Nanobody variants against a bacterial pyridoxamine 5'-phosphate oxidase family protein

Target sequence: MLTEKFYEVLNHEGVVSIVSWGVDEAHVTCTWNSYLVVTADERILIPAAGMNSTEKDVNQNDRVKLTLGAREVMGYNNYLGTGFEIGGNAKFLTIGSEYDMMKDKYPFLNRVLEITITSAKQLL

Starting nanobody, numbered sequentially rather than by an antibody scheme: QVQLVESGGALVQPGGSLRLSCAASGFTGSIVFLRWYRQAPGKEREWVAGIDYDIDLMSYEDSVEGRFTISRDDARNTVYLQMNSLKPEDTAVYYCAALERGGPHYRKFYWGQGTQVTVSS

A model of the two together, with the target as the first chain:
Amino acid sequence: MLTEKFYEVLNHEGVVSIVSWGVDEAHVTCTWNSYLVVTADERILIPAAGMNSTEKDVNQNDRVKLTLGAREVMGYNNYLGTGFEIGGNAKFLTIGSEYDMMKDKYPFLNRVLEITITSAKQLL
Amino acid sequence: QVQLVESGGALVQPGGSLRLSCAASGFTGSIVFLRWYRQAPGKEREWVAGIDYDIDLMSYEDSVEGRFTISRDDARNTVYLQMNSLKPEDTAVYYCAALERGGPHYRKFYWGQGTQVTVSS
Repeated sequence: MLTEKFYEVLNHEGVVSIVSWGVDEAHVTCTWNSYLVVTADERILIPAAGMNSTEKDVNQNDRVKLTLGAREVMGYNNYLGTGFEIGGNAKFLTIGSEYDMMKDKYPFLNRVLEITITSAKQLL
Repeated sequence: QVQLVESGGALVQPGGSLRLSCAASGFTGSIVFLRWYRQAPGKEREWVAGIDYDIDLMSYEDSVEGRFTISRDDARNTVYLQMNSLKPEDTAVYYCAALERGGPHYRKFYWGQGTQVTVSS
């Protein structure tokens, strides 16, 4: 599901937008391209220290959308700049091997946002 | 230079078994994960199995779970795919692929050359 181009984008710093909505209003938070840790079975792990509105939304409706990009990566029609829309189901982890690994990498976190990917689409 | 070299592909009868190897060399950073993919003629390359080095997790695509087993031998720097109860629909070129962590903000994806598996009577 995640392409070689997606990993190329992750090699360049940028802002990742994370959208959740629970039952009504959309909430948007952000993180960095460099904070996205992809597992072998195509889950995305993100260190979380805030994200309280996102967590409330996810507890009610676990669907989320992410967008990210990099101007340095070749997009469609040989123009520089590309990005992705990622759809998935999210949950927040406080224990387990994923949590322990992420805590080691990002000591500031108090939860791990885990996204099980359901779709990935190149946008540019 | 980084290399991933698959071996062990062969012609085998339905119900048979085969073990594929992916020998890794030349990595200067750590391996984040290694995956097996396959591509049948005229079809897209599909994920089959993966081993995650950071969380020590093995995972499988639904159609091969229970029949295929991914494992590693760190002394030989090699990852294996044990394929049991092989079916004609398992016929494909099998590729290994790995993600290297070369620095705090640097990751690079590498492909092997592939090894042919043919399951036919």

All structures and outcomes here are computed, and none has been confirmed by experiment.

1. Q: Binder Asp54, in CDR2, rests against target Met101. Does glutamate in place of Asp54 compromise binding relative to the start? A: No, it is a predicted improvement and becomes the running best. Glu54 forms a salt bridge with target Lys105, probably because its extra methylene brings the charge within reach.

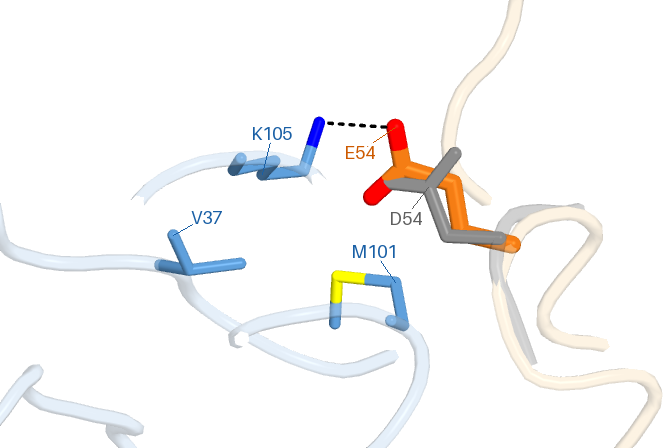
Glutamate (orange) in place of Asp54 (gray), with target Val37, Met101 and Lys105 in blue. In every panel, a dashed line is a polar contact in that particular model; a bond that most other predictions lack is treated as absent in the text.

2. Q: Binder Phe109, in CDR3, lies against target Glu4 and Tyr7. Would leucine in place of Phe109 be a step backward? A: Yes, predicted binding worsens. Leucine only grazes Glu4 and leaves Tyr7, suggesting that a broad ring covers this helix better.

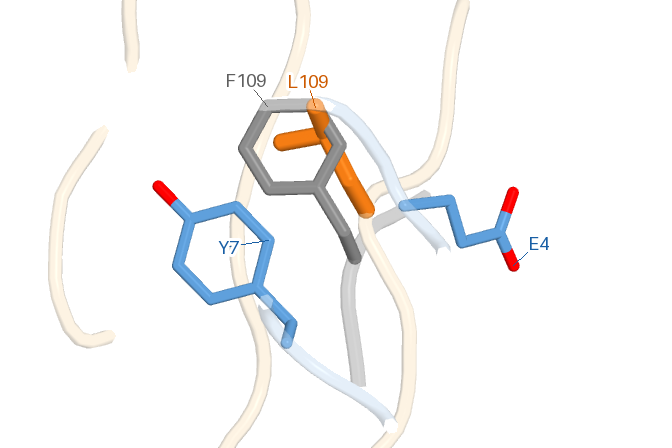
Leucine in place of Phe109, with target Glu4 and Tyr7.

3. Q: Binder Asp52, in CDR2, touches target Ala40 and hydrogen-bonds to its backbone. True or false: glycine in place of Asp52 would favor binding. A: False; it is predicted to disfavor binding. Glycine hardly reaches Ala40, and the lost hydrogen bond or a looser CDR2 may be responsible.

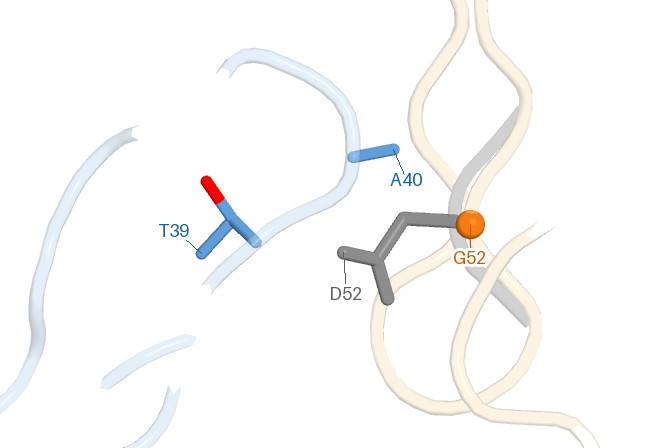
Glycine in place of Asp52, with target Thr39 and Ala40.

4. Q: Binder Glu54 pairs with target Lys105. Does binding rise with lysine in place of Glu54? A: No, predicted binding falls sharply. Lys54 finds no lasting partner. Reversing the charge removes the salt bridge and probably adds repulsion from Lys105.

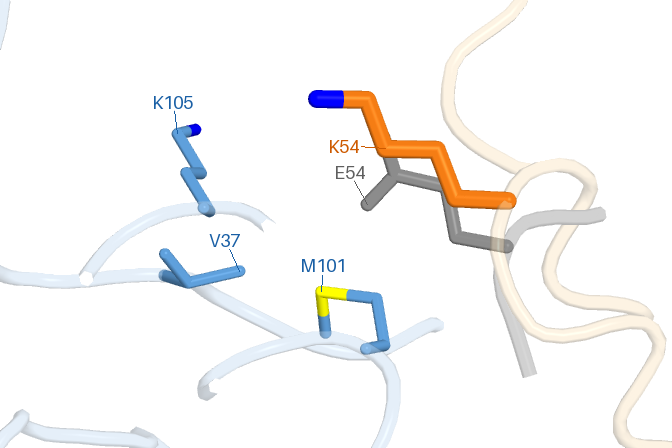
Lysine in place of Glu54, with target Val37, Met101 and Lys105.

5. Q: Binder Leu57, in CDR2, only brushes target Asp41 and Arg43. What would you expect from lysine in place of Leu57? A: Expect stronger binding, probably; this mutant becomes the running best. Lys57 forms a salt bridge with target Glu98, which seems to outweigh the nearby positive charge of Arg43. Binder Trp47 also gains a hydrogen bond to the target's Ala40 backbone.

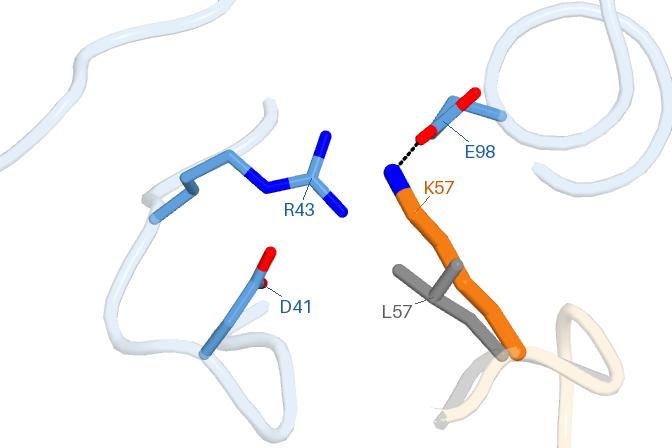
Lysine in place of Leu57, with target Asp41, Arg43 and Glu98.

6. Q: Binder Tyr106, in CDR3, makes glancing contact with target Asn11. Does tryptophan in place of Tyr106 compromise binding? A: No, its predicted binding about matches the running best, which keeps tyrosine. Tryptophan meets Asn11 just as lightly, so the larger ring apparently finds little more to cover.

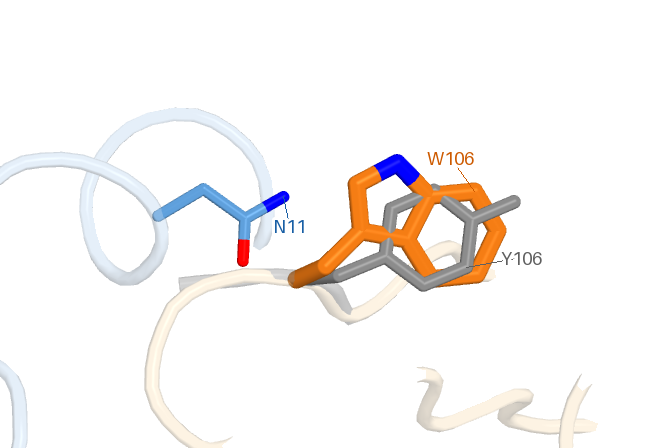
Tryptophan in place of Tyr106, with target Asn11.

7. Q: Binder Arg35, in CDR1, hydrogen-bonds to the backbone of target Thr39 and Ala40, leans on Ala40 and forms a salt bridge with Glu42. Would glycine in place of Arg35 be a step backward? A: Yes, predicted binding worsens greatly. The nanobody can no longer be placed reliably on the target, suggesting that this arginine anchors the interface.

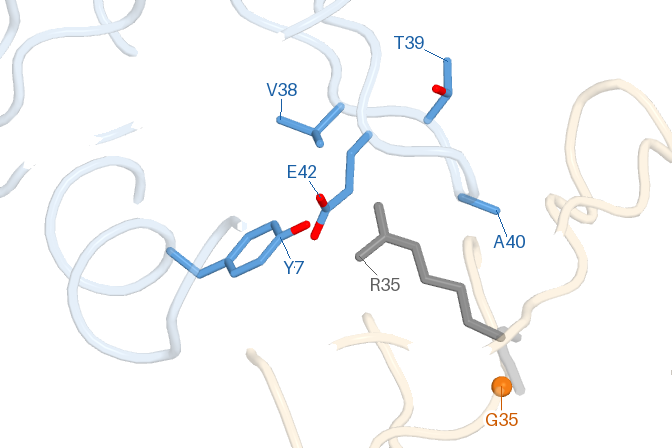
Glycine in place of Arg35, with target Tyr7, Val38, Thr39, Ala40 and Glu42.

8. Q: In the binder, Phe33 of CDR1 covers target Val38, Thr39 and Ala40, Ile55 of CDR2 meets target Glu98 and Met101, and Lys57 pairs with that glutamate. True or false: leucine in place of both Phe33 and Ile55, with histidine in place of Lys57, would favor binding. A: False; predicted binding is far weaker. Leu33 loses Val38 and His57 makes no salt bridge, although Leu55 adds target Thr39 and Ser97. Either loss could matter, but this mutant cannot separate them.

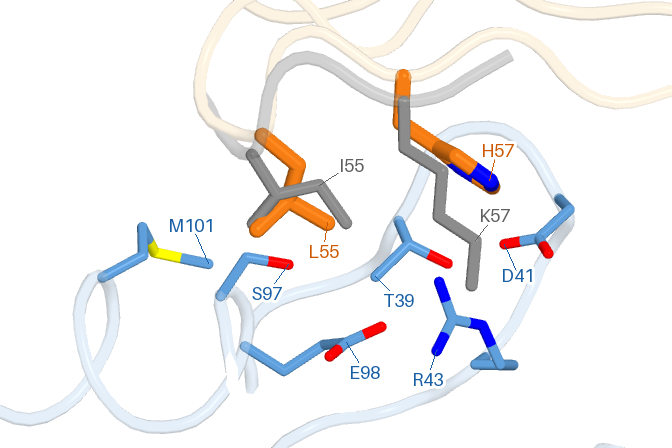
Leucine in place of Ile55 and histidine in place of Lys57, with target Thr39, Asp41, Arg43, Ser97, Glu98 and Met101.

9. Q: Binder Phe33 covers target Val38 to Ala40, Ser59 of CDR2 touches target Asp41, and binder Tyr106 skims target Asn11. Does binding rise with tyrosine in place of Phe33, glycine in place of Ser59 and arginine in place of Tyr106? A: No, predicted binding falls steeply. The nanobody sits differently, with the new residues just grazing target Asn59, Ile95 and Gln60, respectively. The combination seems to upset the original fit, though no one replacement can be blamed.

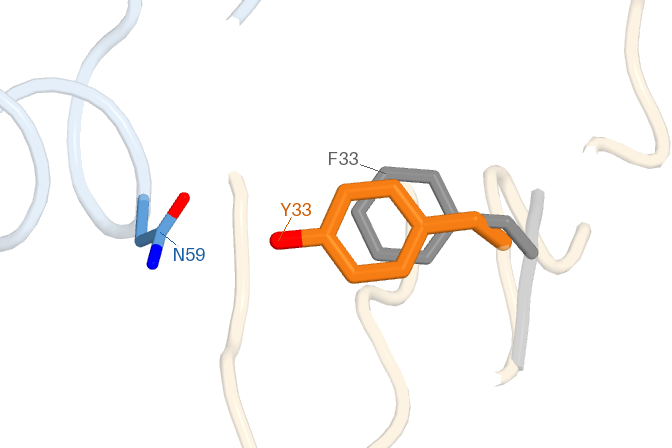
Tyrosine in place of Phe33, with target Asn59 and the old binder laid onto the mutant's pose.

10. Q: Binder Leu99, in CDR3, sits against target Tyr7. What would you expect from tyrosine in place of Leu99? A: Expect weaker binding, likely. Tyr99 still meets Tyr7 and hydrogen bonds appear elsewhere, but binder Phe33 and Phe109 lose target Val38 and Glu4, respectively, and binder Trp47 loses its bond to target Ala40. The bulkier ring may push the interface out of register.

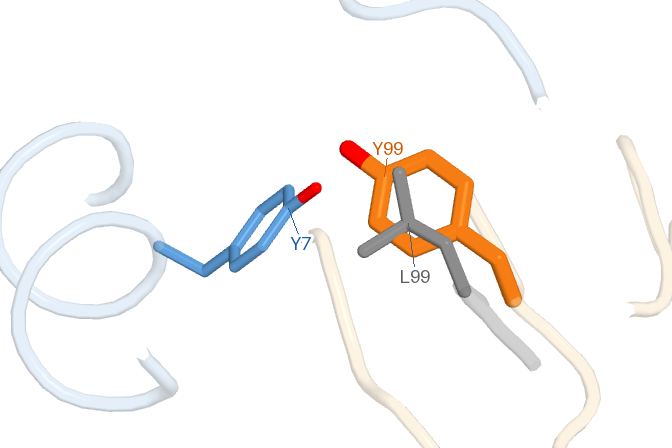
Tyrosine in place of Leu99, with target Tyr7.

11. Q: Binder Arg107, in CDR3, touches target Leu10 and makes backbone-mediated hydrogen bonds with Asn11, Ser34 and Leu36. Binder Phe33 covers target Val38 to Ala40, and Phe109 covers target Glu4 and Tyr7. Do tryptophan in place of Phe33, threonine in place of Arg107 and arginine in place of Phe109 compromise binding? A: Yes, severely, according to the prediction. No dependable arrangement of the complex emerges, perhaps because several contact patches change at once.

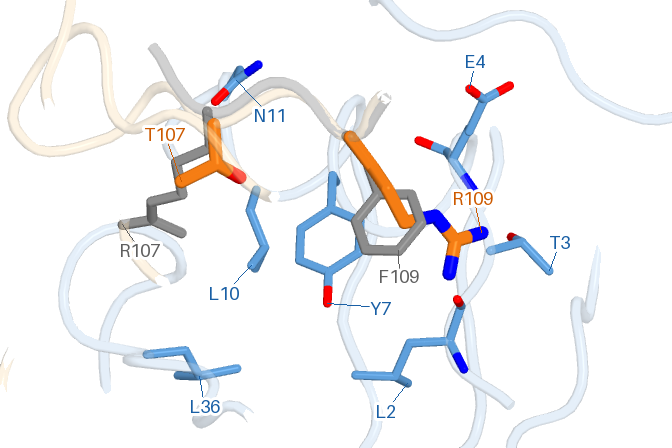
Threonine in place of Arg107 and arginine in place of Phe109, laid onto the earlier pose, with target Glu4, Tyr7, Leu10, Asn11 and Leu36.

12. Q: Binder Gly50, in CDR2, scarcely reaches target Ala40, while Ile55 meets target Glu98 and Met101, and Phe109 meets target Glu4 and Tyr7. Would arginine in place of Gly50, leucine in place of Ile55 and tryptophan in place of Phe109 be a step backward? A: Yes, predicted binding is much worse. Leu55 and Trp109 keep those partners and Arg50 engages target Ala40 and Asp41, but the nanobody shifts, and its Arg35 and Trp47 lose hydrogen bonds to the target backbone. Crowding by Arg50 is plausible, but that replacement is not tested alone.

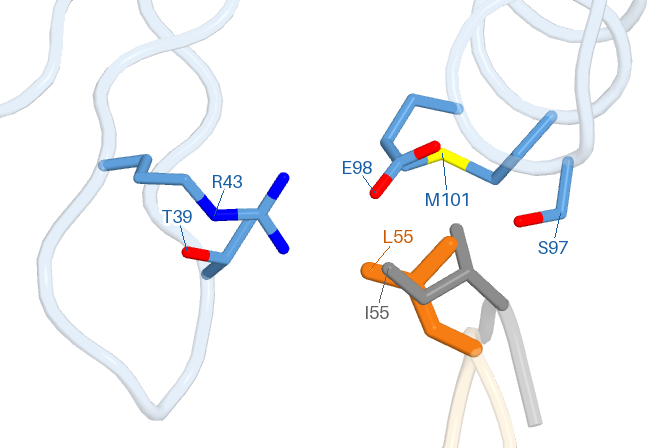
Leucine in place of Ile55, with target Thr39, Arg43, Ser97, Glu98 and Met101.

13. Q: Binder Pro104, in CDR3, brushes target Leu10 and Ser34, while Phe33 covers target Val38 to Ala40 and Arg107 holds target Leu10, Asn11, Ser34 and Leu36. True or false: tyrosine in place of Phe33, with leucine in place of both Pro104 and Arg107, would favor binding. A: False; it is predicted to disfavor binding strongly. The nanobody's placement becomes too uncertain for contacts to explain the loss.

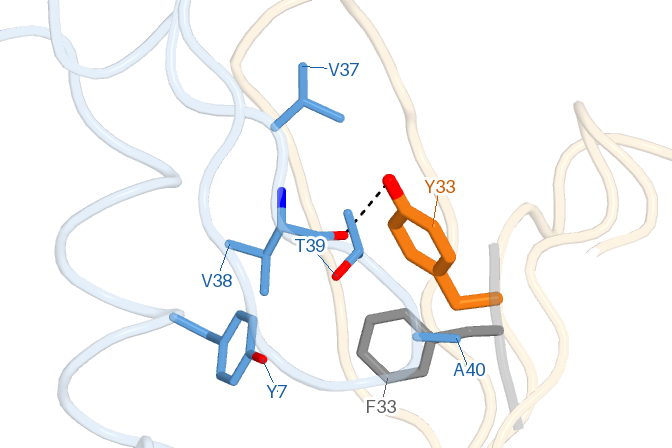
Tyrosine in place of Phe33, with target Tyr7 and Val37 to Ala40.

14. Q: Binder Leu34 in CDR1 and Gly103 in CDR3 have no consistent target partner, whereas Arg107 holds target Leu10, Asn11, Ser34 and Leu36. Does binding rise with alanine in place of Leu34, arginine in place of Gly103 and lysine in place of Arg107? A: Yes, predicted binding rises, and all three enter the running best. Ala34 only grazes target Ala40, as Arg103 and Lys107 do target Asn11. However, binder Tyr37, Pro104 and His105 now meet target Glu42, Asn11 and Leu10, respectively, while binder Asp52 releases Ala40. The gain may come from this rearrangement and cannot be assigned to one replacement.

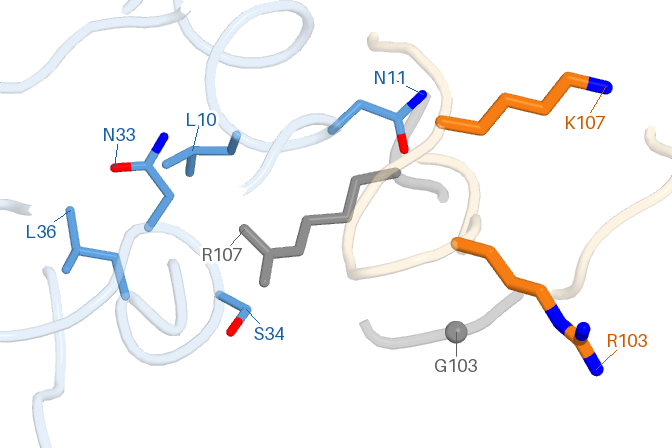
Lysine in place of Arg107 and arginine in place of Gly103, with target Leu10, Asn11, Asn33, Ser34 and Leu36.

15. Q: Binder His105, in CDR3, now nestles against target Leu10 and Ser34 and hydrogen-bonds to the backbone of Ser34 and Leu36. What would you expect from glycine in place of His105? A: Expect weaker binding, likely. Glycine makes no lasting contact, and binder Pro104 loses target Asn11. Histidine probably suits this spot because its ring offers both packing surface and hydrogen bonding.

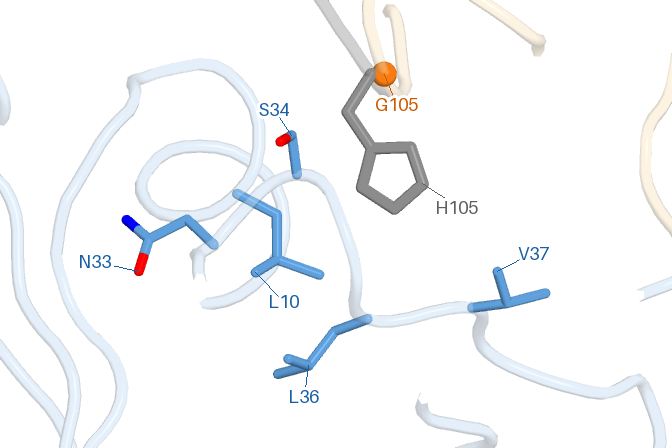
Glycine in place of His105, with target Leu10, Asn33, Ser34, Leu36 and Val37.

16. Q: Binder Lys107 only skims target Asn11. Does asparagine in place of Lys107 compromise binding relative to the running best? A: Yes, it compromises predicted binding, so lysine stays. Asn107 gains hydrogen bonds with Asn11, but binder Pro104 slips off that residue and His105 no longer presses against target Leu10 and Ser34. The new bonds apparently do not repay the lost packing.

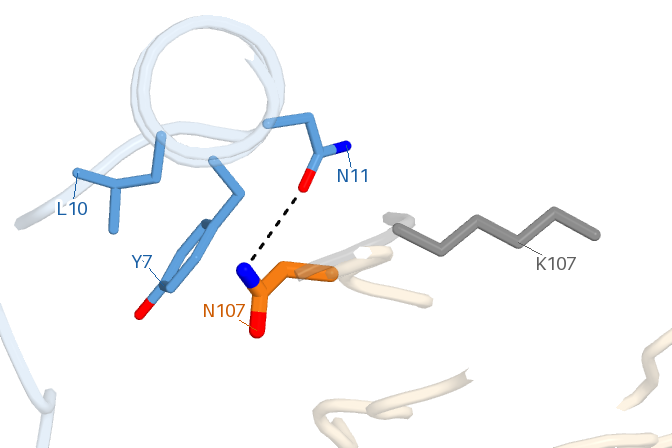
Asparagine in place of Lys107, with target Tyr7, Leu10 and Asn11.

The best design overall is mutant 14, which differs from the start by Ala34, Glu54, Lys57, Arg103 and Lys107. Its interface is confidently modelled, and it is predicted to bind far better than the start.

Its sequence: QVQLVESGGALVQPGGSLRLSCAASGFTGSIVFARWYRQAPGKEREWVAGIDYEIDKMSYEDSVEGRFTISRDDARNTVYLQMNSLKPEDTAVYYCAALERGRPHYKKFYWGQGTQVTVSS

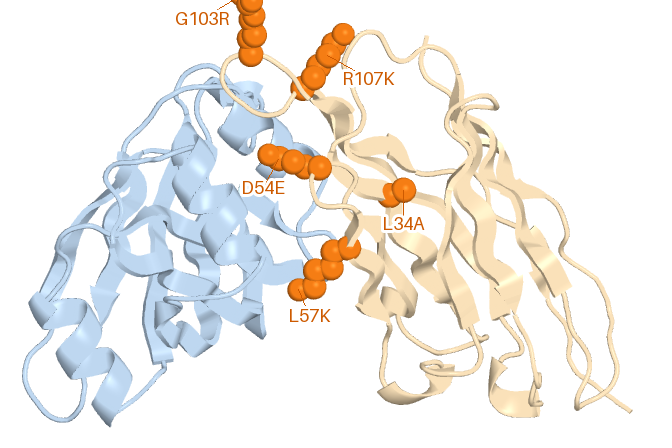
The whole final complex, with the target pale blue, the binder pale orange and side chains that differ from the start as orange spheres.

Against this target, the predictions favor a binder anchored on the stretch from Val38 to Glu42. Binder Arg35 supplies a long hydrogen-bond donor for the backbone there, supported by aromatic Phe33, Tyr37 and Trp47. Every mutant lacking Phe33 fares far worse, though each carries other replacements too. In CDR2, the predictions favor complementary charges with enough reach: glutamate at 54 for target Lys105 and lysine at 57 for target Glu98. Along the target helix from Glu4 to Asn11, they favor leucine at binder position 99, phenylalanine at 109 and histidine at 105, with lysine preferred to asparagine at 107.

They disfavor glycine at binder positions 35, 52 and 105, a positive charge at 54, a bulkier ring at 99 and a smaller aliphatic side chain at 109. New contacts also seem a poor trade when they cost neighboring residues their packing.